# Minibinder edits against a PemK-like protein

Target, a PemK-like protein: MMEFNIFDILYVKTNVNTSARSHVQQIERPVVIIQNDSGNKFAPTLIVMCLTSKIKKVEQPTHEVIKASKSNGLKCDSMVLGEQIFTIDKRDVVEKWGNIDNEEDRLLVEKCFLANLYGKKKIRVEELA

Starting binder: GIEERIRALYRRFLRAFLRYYERNGLLSDPERFRRGLRRLTRLFRRLIRASRRGEPPYVDYDEVFDIFRQ

This is the structural model for those sequences.
Amino acid sequence: MMEFNIFDILYVKTNVNTSARSHVQQIERPVVIIQNDSGNKFAPTLIVMCLTSKIKKVEQPTHEVIKASKSNGLKCDSMVLGEQIFTIDKRDVVEKWGNIDNEEDRLLVEKCFLANLYGKKKIRVEELA
Amino acid sequence: GIEERIRALYRRFLRAFLRYYERNGLLSDPERFRRGLRRLTRLFRRLIRASRRGEPPYVDYDEVFDIFRQ
């Protein structure tokens, strides 16, 4: 059974909607886990943010580039899309590519997630876990 | 308390700063390294002083990454 940890980089293939009248966009792409490890162990689902190799609109506060490395398993430098948060079924995970294991990049992922609430605003220290 | 949270945050920022310098080959530039460390220490002191004045300490992640990149 595959183990999941916060900041894992996964390749996923999800079927969001199979309506006969529309082609539901199947998401096939890398994602980063932003769910805590208690949830990662016990829930049937994962909370993730999408990654893209199409690096555009880098000025958006929910967007930050993560450099590819052996430890994170990214195929190329990829941009976090912090505004694209999804709950996915663990069965939709094709494979684990790696983990973001350095503090600089973990801070970038955290920044992208928090930007959904704060944009570019300063954050009170007591609001950080 | 709040000061311990600020210290924990400073340790995270310091680890990230060192990782940035390592990944970009900057550890061999001691003047730049000392400059960045002084700026990070100054940021930490500012948070502590605000807390001691009864003011909420605020962190700006863009300022932190500007320190790394300078």

All structures and binding changes here are computed predictions, not laboratory measurements.

## Helix 1 and its neighbours

The first mutant modifies the binder through A16→K and L47→Y, and its predicted affinity falls sharply. A16, in helix 1, sits against target E103 and E104, while L47, in helix 2, only grazes target V125. The mutant cannot be placed reliably on the target. Lysine might suit those acids, but either larger side chain may lack room.

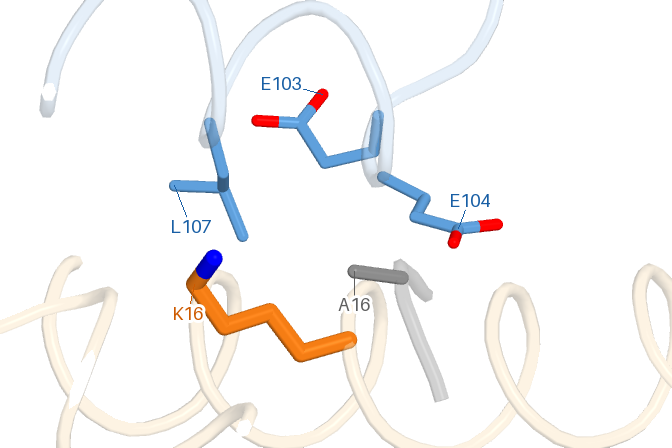
A16→K laid onto the earlier pose near target E103, E104 and L107, with the old side chain gray, the new one orange and target residues blue. Only one of the repeated predictions is pictured each time, with dashes for its possible hydrogen bonds; the text goes by what most predictions agree on, which may be fewer bonds.

Y58→P and R69→Q, when placed in the parent sequence (the best design so far), shift predicted binding very unfavorably. Binder Y58 lies in a loop along target K122, I123 and R124, whereas R69, in helix 3, just brushes target E64. No dependable complex emerges. Proline is the likelier cause, since it removes a broad ring and constrains the backbone, but the edits are not separated.

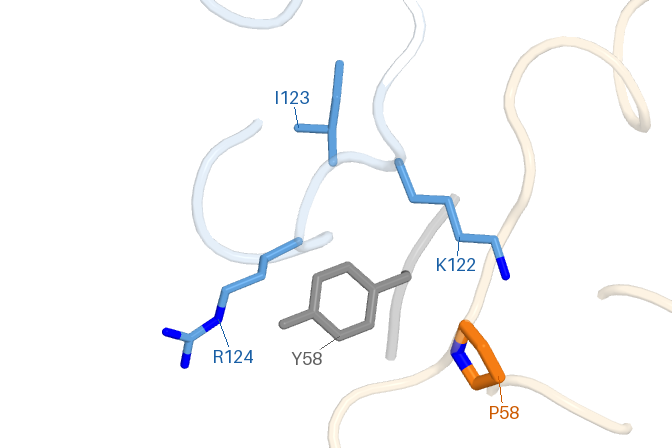
Y58→P laid onto the earlier pose beside target K122, I123 and R124.

The computed read on L9→R with D62→Y is a large loss in affinity. L9 in helix 1 touches target L128, and D62 in helix 3 forms salt bridges with target K111 and K120. The mutant's position is uncertain. It puts a charge at a hydrophobic contact and removes an acid from beside lysines, and either could be responsible.

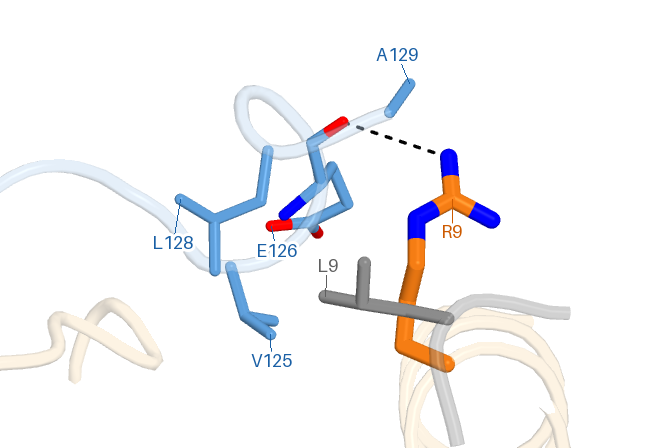
L9→R near target V125, E126, L128 and A129.

Under R15→P, interaction with the target is predicted to be disfavored. Binder R15 rests against target E103, and without it the model finds no convincing arrangement. Proline lacks a backbone NH, so it probably distorts helix 1 as well as removing a positive charge from an acidic patch.

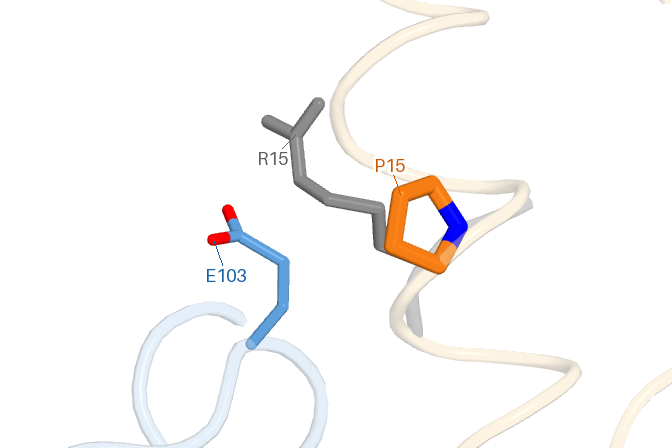
R15→P laid onto the earlier pose next to target E103.

## Helix 2 and the N-terminus

With R46→A, predicted affinity improves, and this mutant becomes the parent sequence. Neither side chain at this helix 2 position makes lasting contact with the target. Elsewhere, binder R12 gains contact with target L107, and the side chain of binder V59 loses contact with target I123. These shifts do not clearly explain the gain, though alanine may steady an arginine-rich helix by reducing charge repulsion.

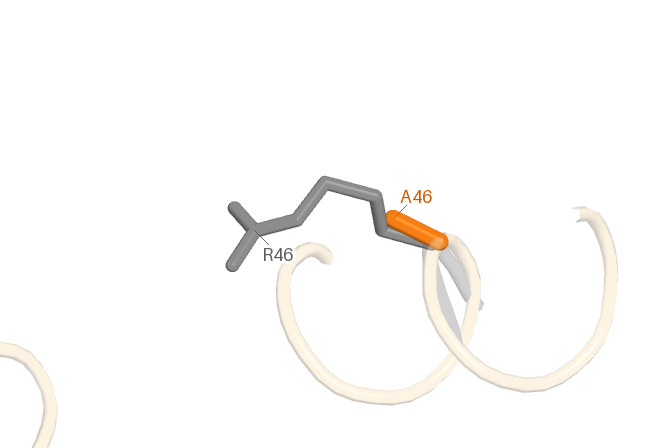
R46→A, with no target residue close enough to draw.

Tighter binding is computed for G1→S with R45→A, and both edits are carried forward. The binder's N-terminus and this helix 2 position stay off the interface before and after. Binder R5 adds a hydrogen bond to the backbone of target L128. Any benefit is presumably indirect and cannot be assigned to either edit.

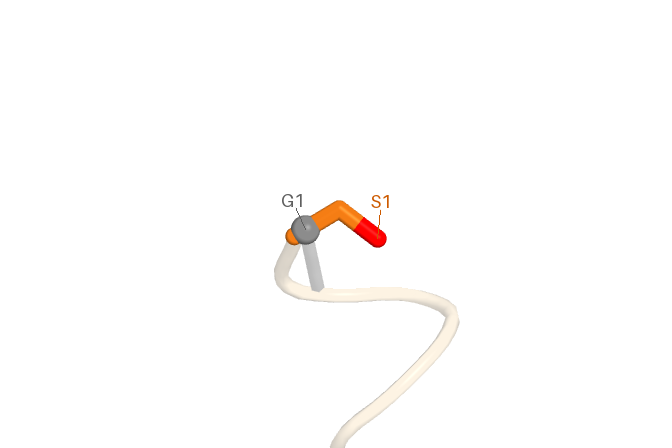
G1→S, with no target residue near enough to show.

## Helix 3

The edit Y61→F makes predicted affinity fall steeply. Binder Y61 lies against target E110 and K111 and hydrogen-bonds to E110. Phenylalanine keeps the ring but lacks the hydroxyl, and the mutant has no well-defined pose. This suggests that the hydroxyl helps position helix 3.

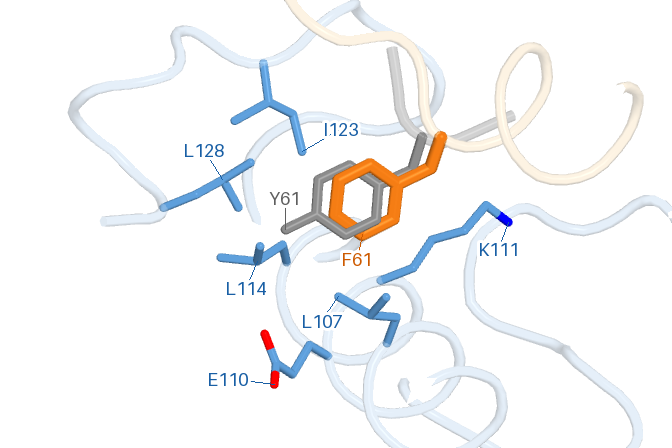
Y61→F among target L107, E110, K111, L114, I123 and L128.

Placing F65→N in the parent sequence shifts modelled binding strongly for the worse. Binder F65 covers L107 and L108 on the target's helix, and the asparagine mutant cannot be positioned with confidence. A small polar amide is probably a poor cover for this hydrophobic surface.

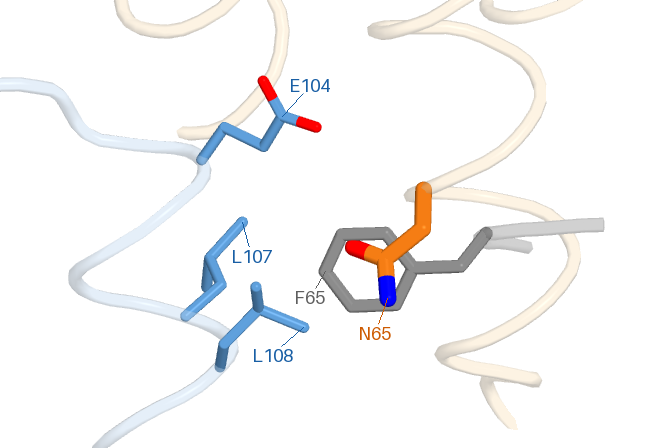
F65→N beside target E104, L107 and L108.

For Y61→H, the prediction reads as a large loss in affinity. No reliable complex remains to replace the tyrosine's contacts with target E110 and K111. Histidine can form hydrogen bonds, but it is shorter. Taken with the phenylalanine result, this suggests that the site needs both the reach and the polar tip of tyrosine.

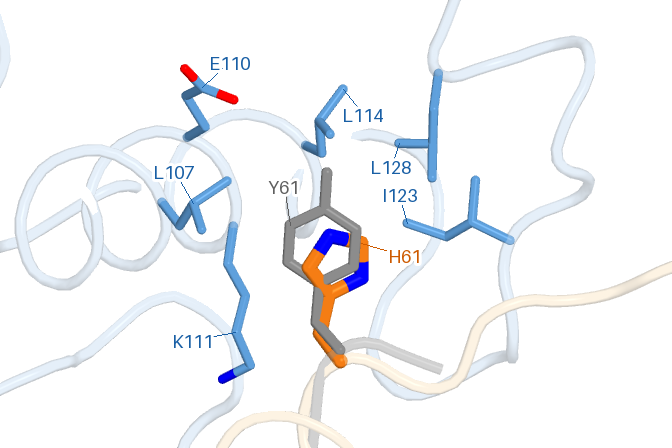
Y61→H surrounded by target L107, E110, K111, L114, I123 and L128.

## Helix 1 and the loop

Under R12→P and Y58→I, the predicted interaction is heavily disfavored. Binder R12 forms salt bridges with target E103 and E110 and leans on L107, while binder Y58 lines target K122 to R124. The mutant finds no trustworthy placement. Proline removes the charge and probably bends helix 1, which could mask whatever isoleucine does in the loop.

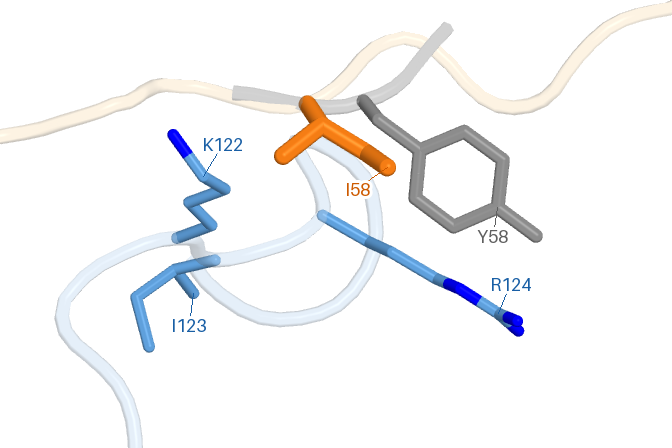
Y58→I alongside target K122, I123 and R124.

With R5→M and Y20→K, predicted affinity worsens greatly. Within helix 1, R5 hydrogen-bonds to the backbone of target E126 and L128, and Y20 rests on target E104. The mutant's binding mode is unresolved. Methionine cannot donate those bonds, and lysine replaces a flat ring with a flexible chain, but their effects cannot be told apart here.

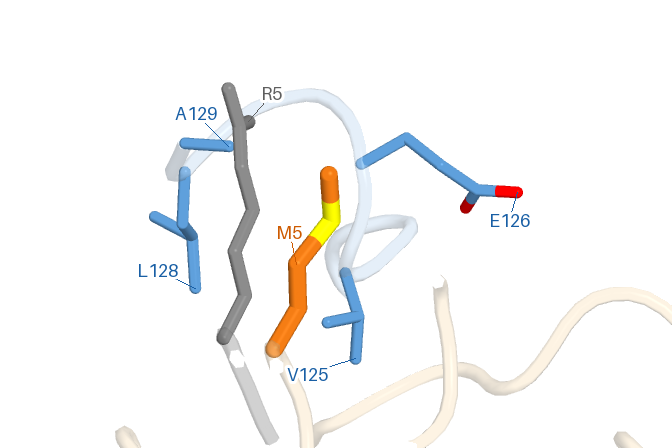
R5→M near target V125, E126, L128 and A129.

Much weaker binding is computed for R23→P with D60→K. Binder R23 forms salt bridges with target E104 and D105, whereas proline makes no persistent contact. In the loop, K60 keeps the contact D60 has with target K122 and adds a hydrogen bond to the target K120 backbone. Binder Y61 reaches target L107, but I2, R5 and R19 along helix 1 all lose contacts. That pattern points toward the proline, without clearing the lysine.

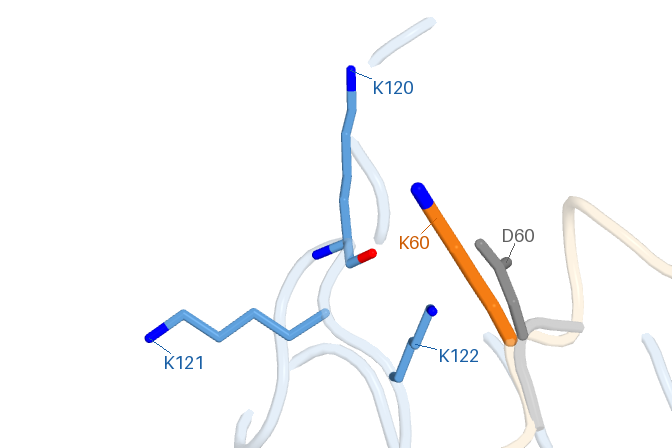
D60→K beside target K120, K121 and K122.

Modified through F13→I, the binder suffers a large fall in predicted affinity. Binder F13 sits firmly on target L107, which isoleucine hardly reaches. Nearby, binder R12 loses its close fit against target E103, R15 its salt bridge to E103, and R19 its contact with E104. The large ring seems to seat helix 1 so that these arginines meet their partners.

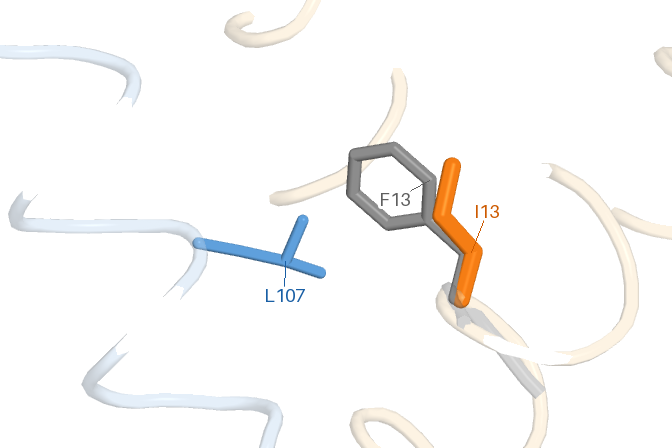
F13→I facing target L107.

## Along the target's C-terminal tail

V59→F, introduced into the parent sequence, shifts predicted binding unfavorably. This loop residue keeps its backbone hydrogen bond with target I123 but loses its side-chain contact with target V125. Binder Y58 loses target I123, and binder Y61 gains target L114 while giving up its hydrogen bond and contact with E110. The bulkier ring appears to displace its neighbours.

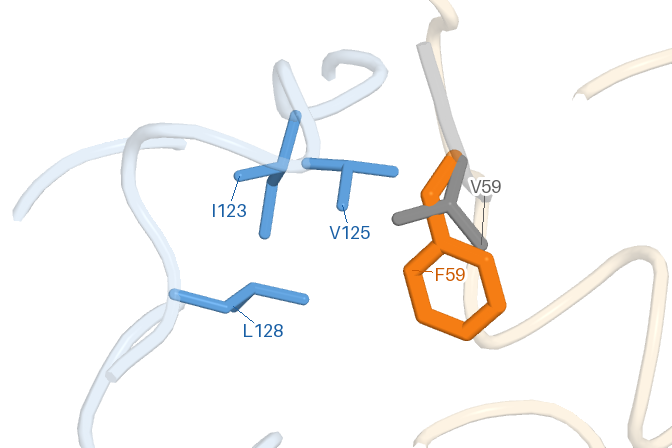
V59→F near target I123, V125 and L128.

The computed read on D60→S is a large gain in affinity, and the mutant becomes the parent sequence. Serine touches target K122 more lightly than aspartate does, but binder E63 now forms a salt bridge with that lysine. Binder Y61 gains target L114 and L128, while binder R5 loses its bond to the L128 backbone. A smaller, neutral residue at the loop's end may let helix 3 settle closer to the target.

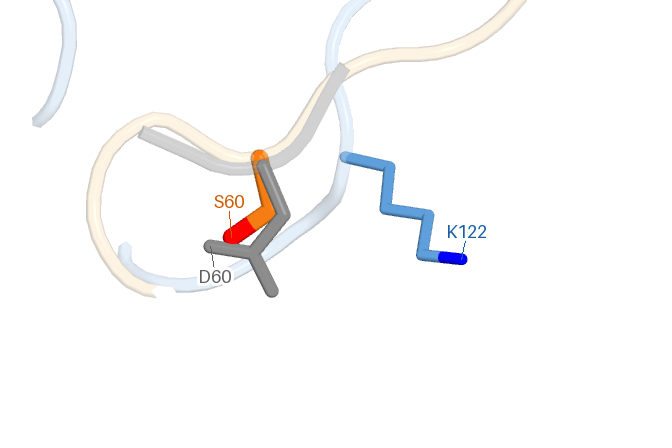
D60→S next to target K122.

Under Y58→W and Y61→H, interaction is predicted to be strongly disfavored. Binder Y58 runs along target K122 to R124, and binder Y61 now nestles among target L107, K111, L114 and L128 while bonding to E110. The mutant has no credible pose. Y61→H alone is similarly damaging in an earlier parent sequence, so little can be concluded about tryptophan.

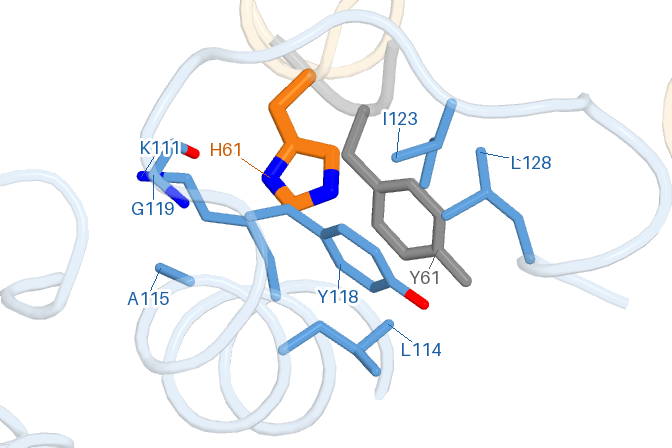
Y61→H amid target K111, L114, A115, Y118, I123 and L128.

With R5→I and V59→F, predicted affinity worsens. Binder I5 gives up the hydrogen bond to the target E126 backbone, keeps target A129 and gains V125. Binder F59 retains its backbone bond to target I123 but trades V125 for L128. Binder I2, P56 and Y58 also lose contacts with the tail. The decline resembles that from V59→F alone, which suggests crowding by the ring again.

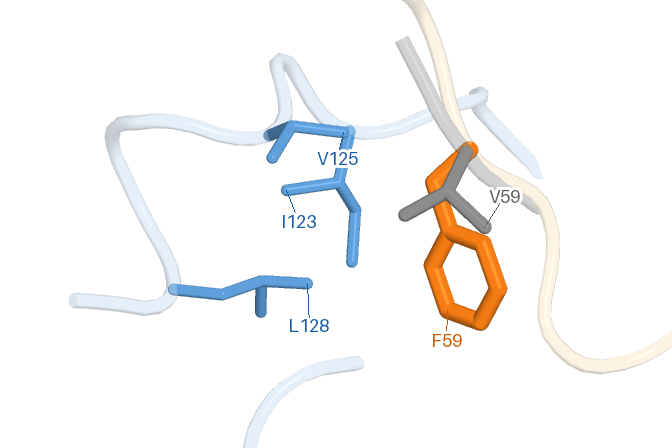
V59→F beside target I123, V125 and L128.

Essentially unaltered binding is computed for R5→I alone, and the parent sequence keeps its arginine. Isoleucine again exchanges the bond to the target E126 backbone for contact with V125, while still touching A129. Hydrophobic contact apparently makes up for the lost bond. This also casts suspicion on Y20→K in the earlier pair with R5→M, although methionine is never tested alone.

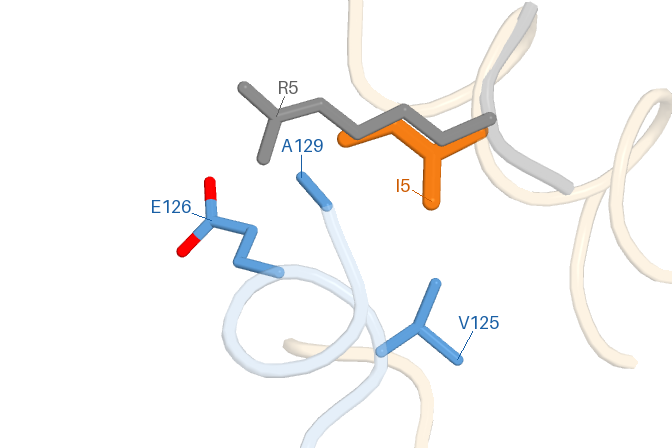
R5→I near target V125, E126 and A129.

When the binder is modified through R5→I and Y58→E, predicted affinity drops sharply. Binder I5 touches target V125 and A129 as before, and E58 still lies along target K122, I123 and R124. Binder L9 and S60 gain contact with the tail, but R12 loosens from target E103, and R19 from N102 and E104. Since R5→I alone is neutral, glutamate is the likely cause, despite its basic surroundings. Its own contacts do not explain the loss, though it offers less flat surface than tyrosine.

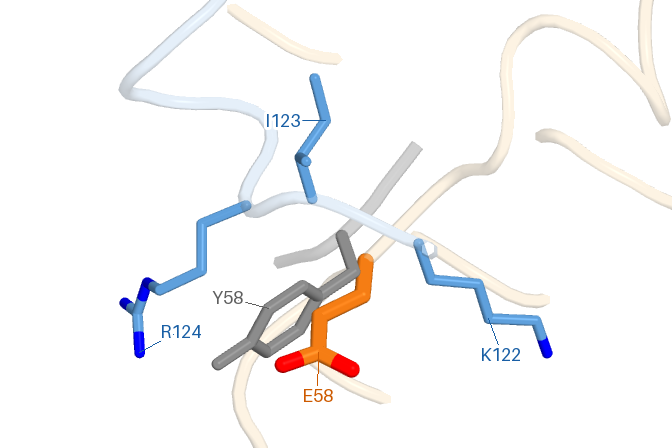
Y58→E along target K122, I123 and R124.

## The whole interface

The best design carries G1→S, R45→A, R46→A and D60→S. It has a confidently modelled interface and is predicted to bind far better than the starting binder.

Final binder: SIEERIRALYRRFLRAFLRYYERNGLLSDPERFRRGLRRLTRLFAALIRASRRGEPPYVSYDEVFDIFRQ

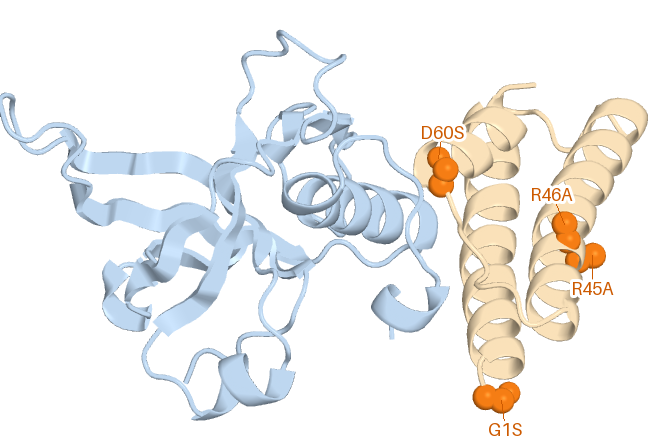
The final complex, with the target pale blue, the binder pale orange and side chains that differ from the start as orange spheres.

Against the target's helix, the predictions favor large aromatic side chains: binder F13 over target L107, and F65 over L107 and L108. Binder position 61 favors tyrosine, whose ring meets target leucines and K111 while its hydroxyl reaches E110. Around these, binder R12, R15 and R23 pair with the target's acidic E103, E104, D105 and E110, with A16, R19 and Y20 completing that face. Binder D62 and E63 complement target K111 and K122.

Along the target's tail, the models favor backbone hydrogen bonds from binder P57 and V59 to target V125 and I123. They prefer compact valine at binder position 59 and small, neutral serine at 60. Tyrosine remains the best-supported choice at 58, although its replacements all come with a second edit. Position 5 accepts arginine or isoleucine, and away from the interface, alanine is favored over arginine at 46.

The predictions argue against proline in helix 1, smaller side chains at binder positions 13 and 65, phenylalanine or histidine at 61, a bulky ring at 59 and, probably, an acid at 58.